Q: What surface of the target, the Bacillota transcriptional repressor DicA, does the binder cover?

A: A largely hydrophobic face of strands and neighbouring helices, bordered by loops and charged residues. All structures and outcomes here are computed, not measured.

Q: Take this target sequence: MQTIGEKISELRKGKKMTQEQLAEIMHVSSQAVSKWENDLSIPDLPILVQLADYFQVSLDEIVRPQKEQPVRYVDQVTKKPMEQMTLHIYVLSSDGDKVKINLPMGLVKVAIETGMKMPNMGGNESLKEIDFEQIYAMVESGLIGKIVEIESSDGDTVEIVVD

The starting binder, 88 residues long and our first baseline, is: SPPPRLSAEEMERMLDELEEEFEEQAKEASGEEAEEVEEDFDALISFLRRKLSRGSVDYRIFLILIRALVLLVMQIIALREEEEARRN

Predicted starting complex, target first:
């Protein structure tokens, strides 16, 4: 589950801003921004509203940044641009190990357009089953939320969430 | 006929090659975003290597996560190139 601080950090980095730059815009110290992003404090309501307005997201998206959003379609007119969307990958091992990956959807677009060229990966067609190309097409059609959920027989899970 | 699944040795080789490429690109990247990408890459590599060493990796999970590793390599390259552009 994403915290409010993690969401603020994600939004800031999506605009390629430093904590100091965000602090200047919000009229607070850079230490205040750091504390928010590290979950050491929560911004007060007026600041949360300013953050929502600045980043052009709803207040609900900031205060309820949940990865458990059900998959749903969004109207193409109201859908935000792909370059503003983030692909989240959550891996939970049966041993309790957790991995959290956040990738810009713009990067996924570039990878698809260039044929996902990797060192020494060549033309291995077996890697084309369910992959990011299918995920990108679903999101392009308006699908958002938890698009992929895989659970292994050993109890490992992988979830892919786009918002 | 369908292509054969990758062997454990082939999977390890793919991880080695991705790790070498990532490390080469990461040498010239800096900043908060680059550090987070490095942490994410290391965590994912460690997860996959541990599962492979135990013979317990789900093939569907491997295929998705290997592509995630490719995207992380692309991300560190993009961050390096942004740093170079700012200097020029």
């Amino acid at each position: 589950m994403q915290t409010i601080g993690e969401k603020i950090s994600e939004l800031r980095k999506g605009k390629k801003m430093t904590q100091e730059q965000l602090a200047e815009i919000m009229h607070v110290s850079s230490q205040a921004v750091s504390k928010w992003e590290n979950d050491l404090s929560i911004p007060d309501l007026p600041i949360l509203v300013q953050l929502a307005d600045y980043f052009q997201v709803s207040l609900d998206e900031i205060v309820r940044p949940q990865k458990e959003q059900p998959v749903r379609y969004v109207d193409q007119v109201t859908k935000k641009p792909m370059e503003q969307m983030t692909l989240h990958i959550y891996v939970l091992s049966s041993d309790g190990d957790k991995v959290k990956i956040n990738l810009p959807m713009g990067l996924v677009k570039v990878a698809i357009e260039t044929g996902m060229k990797m060192p020494n990966m060549g033309g291995n067609e077996s890697l084309k089953e369910i992959d990011f190309e299918q995920i990108y097409a679903m999101v392009e059609s308006g699908l958002i939320g938890k698009i992929v959920e895989i659970e292994s027989s050993d109890g490992d899970t992988v979830e892919i969430v786009v918002d | 006929s369908p292509p054969p699944r990758l062997s454990a040795e082939e999977m390890e080789r793919m991880l080695d090659e991705l790790e070498e490429e990532f490390e080469e690109q990461a040498k010239e990247a800096s900043g908060e975003e680059a550090e987070e990408v490095e942490e994410d890459f290391d965590a994912l590599i460690s997860f996959l290597r541990r599962k492979l060493s135990r013979g317990s990796v789900d093939y569907r999970i491997f295929l998705i996560l290997i592509r995630a590793l490719v995207l992380l390599v692309m991300q560190i390259i993009a961050l390096r190139e942004e740093e170079e552009a700012r200097r020029n």

Is the E21I/R60Y/I64Y mutant a tighter or looser binder?

A: Looser, by prediction. In binder helix 3, Y64 reaches more hydrophobic target residues than isoleucine does, but Y60 loses arginine's hydrogen bond to the target's E151 backbone. I21, in helix 1, only grazes target P119. No single change can be blamed.

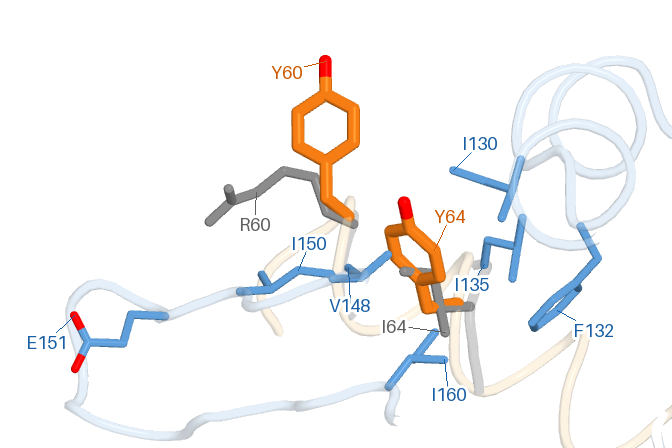
I64Y and R60Y near target I130, I150 and E151, with old side chains gray, new ones orange and target residues blue. The close-ups each come from a single predicted structure, whose polar contacts are dashed; a bond that most other predictions lack is treated as absent in the text.

Q: Does E32D/E36R/V70T damage binding?

A: It doesn't; predicted binding is stable. The helix 2 changes give up salt bridges to target R12 and K13, suggesting these are dispensable. T70, similar in shape to valine, still meets target M118 and adds M116.

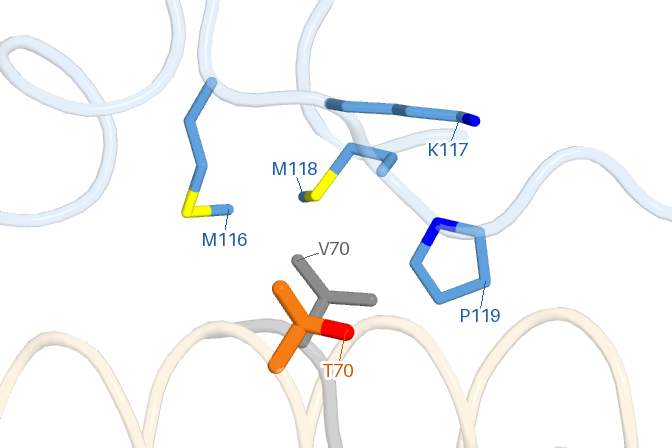
V70T beside target M116 and M118.

Q: Is L6P/L65W/R67L an upgrade?

A: No, a large predicted downgrade. P6, in a binder loop, meets target M121, and W65 adds target V158 to its V91 contact. L67 loses arginine's hydrogen bond to the target's L127 backbone, and the binder shifts. Tryptophan may be too bulky against the strands, though nothing isolates it.

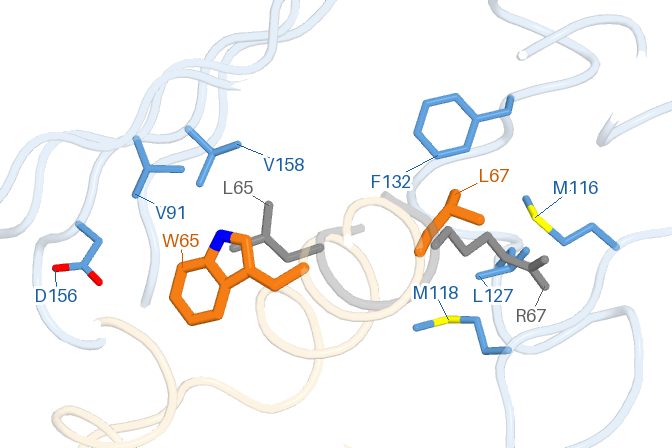
R67L and L65W among target V91, M116, F132 and V158.

Q: Does R67D/L71F leave affinity intact?

A: Yes, modelled affinity is intact. D67 loses the same backbone bond but still touches target M116 and F132, so arginine appears unnecessary. F71 keeps leucine's hydrophobic partners and adds target A111.

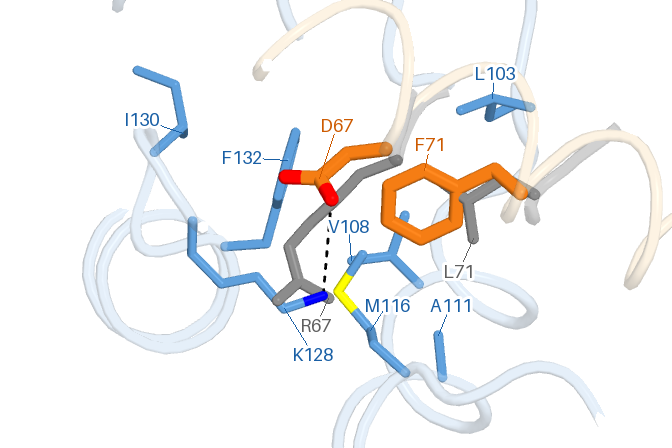
L71F and R67D near target L103, A111, M116 and F132.

Q: Is binding lower or higher after R50Q/A68S/L71F?

A: It is predicted to be lower. Q50 loses the salt bridge to target D97, and F71 now misses target V108 and M116. S68 puts a hydroxyl near target I89 and I101, plausibly a poor setting for a polar group. Since F71 is tolerated in the previous mutant, suspicion leans toward the other changes.

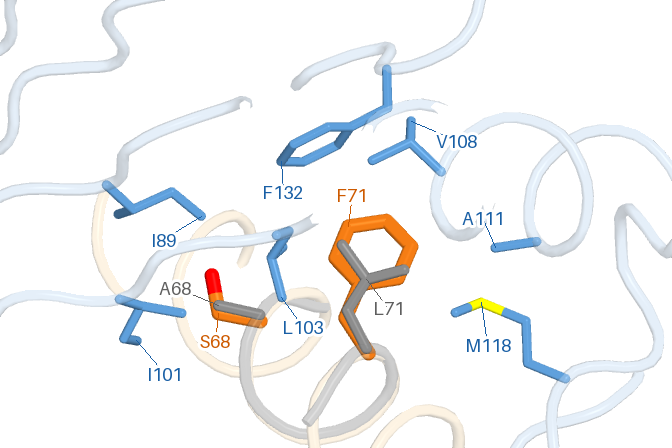
L71F and A68S near target I89, I101, L103 and F132.

Q: What is the verdict on E21D/A43L?

A: Neutral; computed binding is flat. D21 lets go of target P119. In helix 2, L43 rests on target V99 just as alanine does, so its extra bulk finds no new partner.

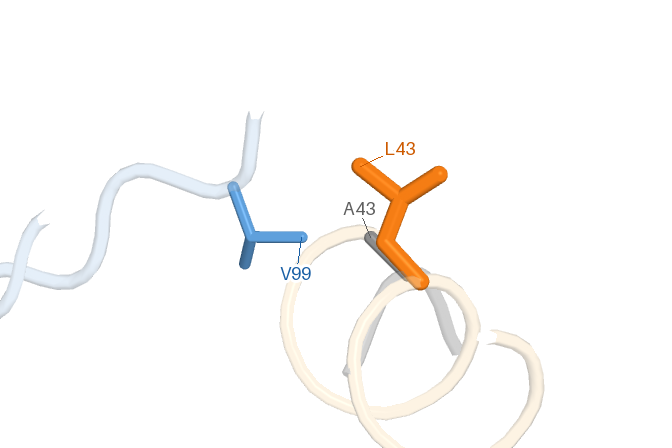
A43L beside target V99.

Q: Does E21Q/L72V bind more tightly or more loosely?

A: Neither; predicted affinity matches the baseline. Q21 also leaves target P119, and the shorter V72 only brushes target I101 and L103. The contacts don't explain why that lost packing is tolerated.

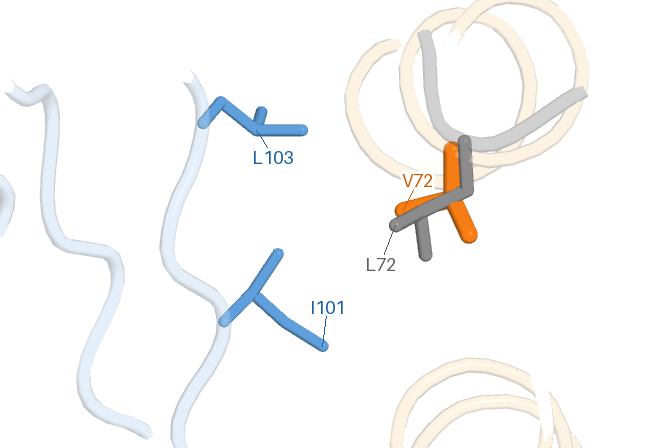
L72V facing target I101 and L103.

Q: Does F47Y/D58R/L71Q harm binding?

A: It does; predicted binding suffers badly. Y47 gains a hydrogen bond to target D156, and R58, in a binder loop, keeps contact with target S152. Q71 places an amide among target L103, V108 and F132. Burying a polar group where leucine or phenylalanine fits is a likely cost, though the other changes may contribute.

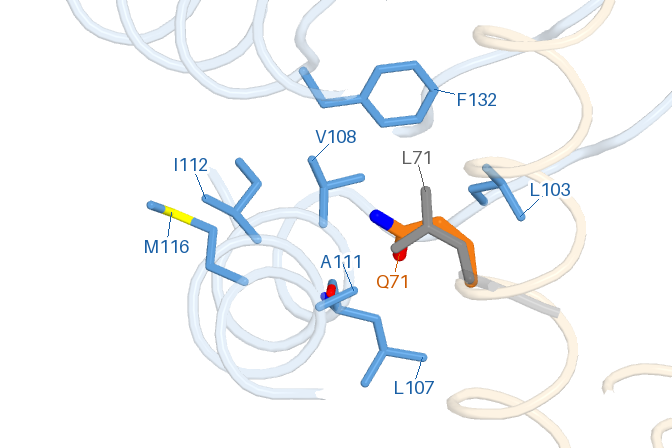
L71Q among target L103, V108 and F132.

Q: Would E33L/R67P be an upgrade?

A: No, more of a sidegrade in the predictions. L33 moves from target K13 to K16, M17 and T18. P67 touches target M118 and F132 without arginine's backbone bond. Proline usually strains a helix, yet no net penalty appears.

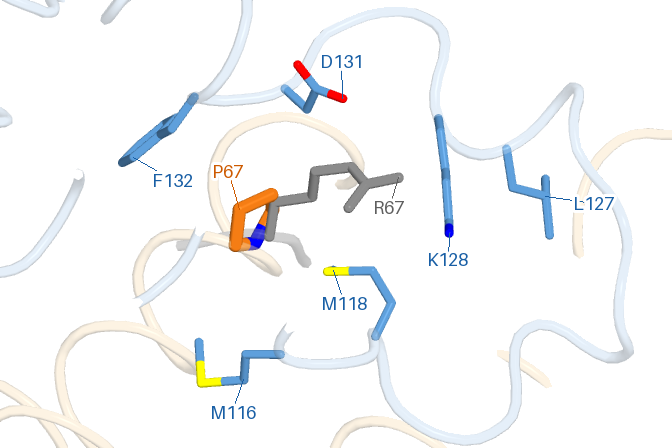
R67P near target M118, L127 and F132.

Q: Does affinity survive E33V/E36N/R50N?

A: Yes, it is expected to hold. V33 and N36 lose target K13, and N50 loses the salt bridge to target D97. That bridge seems optional, making A68S the stronger suspect in the R50Q/A68S/L71F mutant.

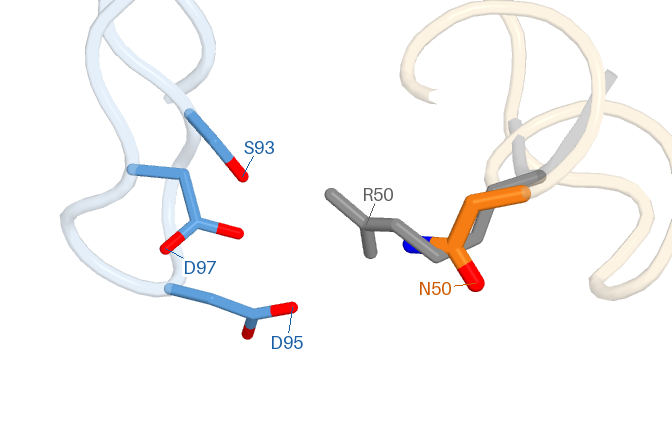
R50N near target D95 and D97.

Q: Is binding lower or higher with V70R/Q75A?

A: Higher, by prediction, and this becomes the baseline. R70 leaves target M118 and only skims G123, while A75 keeps the contact with target L107. The binder shifts: its F47 gains target D97 and V99, and its L44 gains I101, though its L71 loses V108 and M116. The benefit may come from this reseating, with neither change separately creditable.

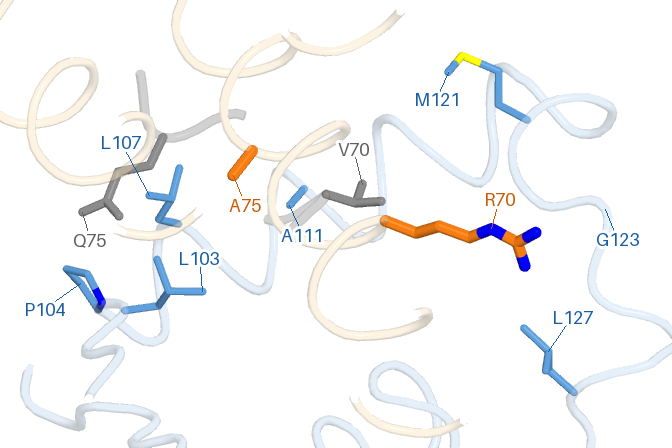
V70R and Q75A near target L107 and G123.

Q: On that baseline, what verdict does R67D/A68I/M74Y get?

A: Favourable; predicted binding goes up, and these changes carry forward too. D67 trades arginine's salt bridge with target D131 for hydrogen bonds to the target backbone at E129 and I130, where a carboxylate can accept from amide groups. I68 adds target I89 to alanine's F132 contact, plausibly filling hydrophobic space. Y74 retains target A111, T114 and G115 but loses M121. R67D brings no gain in its earlier combination, so it may depend on the new pose or its companions.

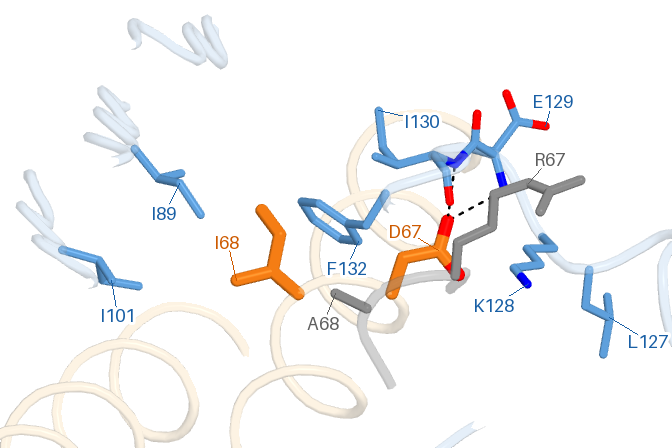
R67D and A68I near target I89, E129, I130 and F132.

Q: Is I61M/I64A tighter or looser than this baseline?

A: Neither; modelled affinity is about equal. A64 loses target I150 and V158, while the longer M61 keeps V158 and picks up I150 and nearby residues. One helix 3 side chain may be covering for the other. The baseline stays.

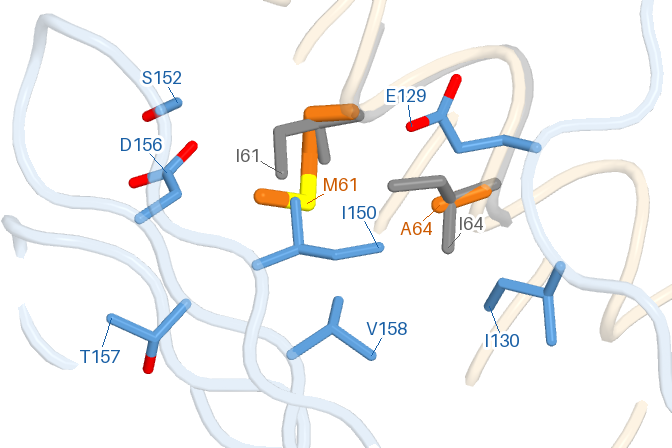
I61M and I64A near target I130, I150 and V158.

Q: Does E36K/D40S hurt binding?

A: It doesn't; computed binding is steady. K36 loses the salt bridge to target K13, and binder E32 loses its own to R12. S40 touches target I101 as aspartate does. Again, these charge pairs seem to matter little.

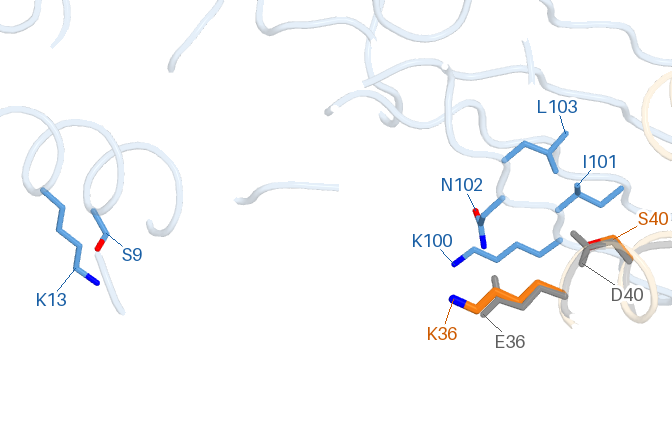
D40S and E36K near target K13 and I101.

Q: Is E32S/L79A an upgrade?

A: No, a predicted sidegrade. S32 gives up target R12 and K13 but also removes a like charge near target E37. A79 retains little of leucine's contact with target L107, apparently at little cost.

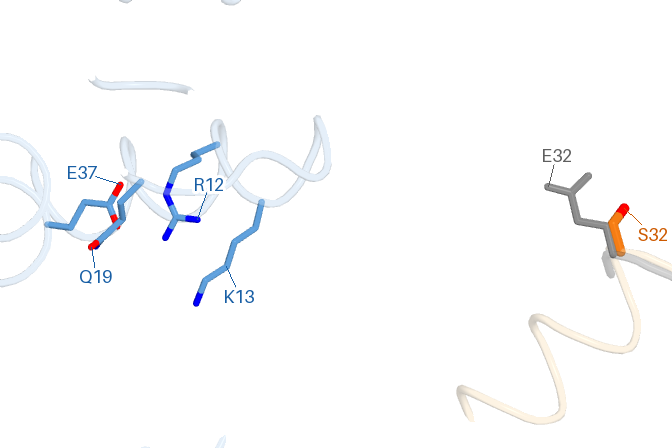
E32S near target R12, K13 and E37.

Q: Which design is best overall?

A: The one carrying R67D/A68I/V70R/M74Y/Q75A, predicted to bind better than the start, with a confidently modelled interface.

Its sequence is: SPPPRLSAEEMERMLDELEEEFEEQAKEASGEEAEEVEEDFDALISFLRRKLSRGSVDYRIFLILIDILRLLVYAIIALREEEEARRN

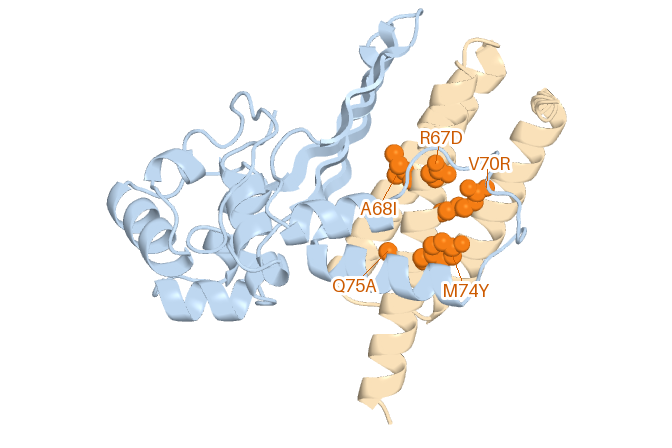
The final complex, with the target pale blue, the binder pale orange and side chains that differ from the start as orange spheres.

Q: What does this target want from a binder?

A: The predictions favor a hydrophobic core, mainly on binder helix 3. L65 and helix 2's F47 cover target V91; I68 meets target I89 and F132; L71, or possibly phenylalanine, meets A111 and F132. Binder positions 61 and 64 seem to share the job of covering target I150 and V158 with aliphatic side chains.

Around that core, they favor D67 accepting hydrogen bonds from the target backbone, Y74 against the target helix and a small A75 by target L107. R70 comes with a gain despite making little contact. All of these changes are supported only in combination.

The salt bridges from binder positions 32, 36 and 50 appear optional. The predictions argue against polar residues at 68 and 71, tryptophan at 65 and paired tyrosines at 60 and 64, although each warning comes from a mutant with several changes.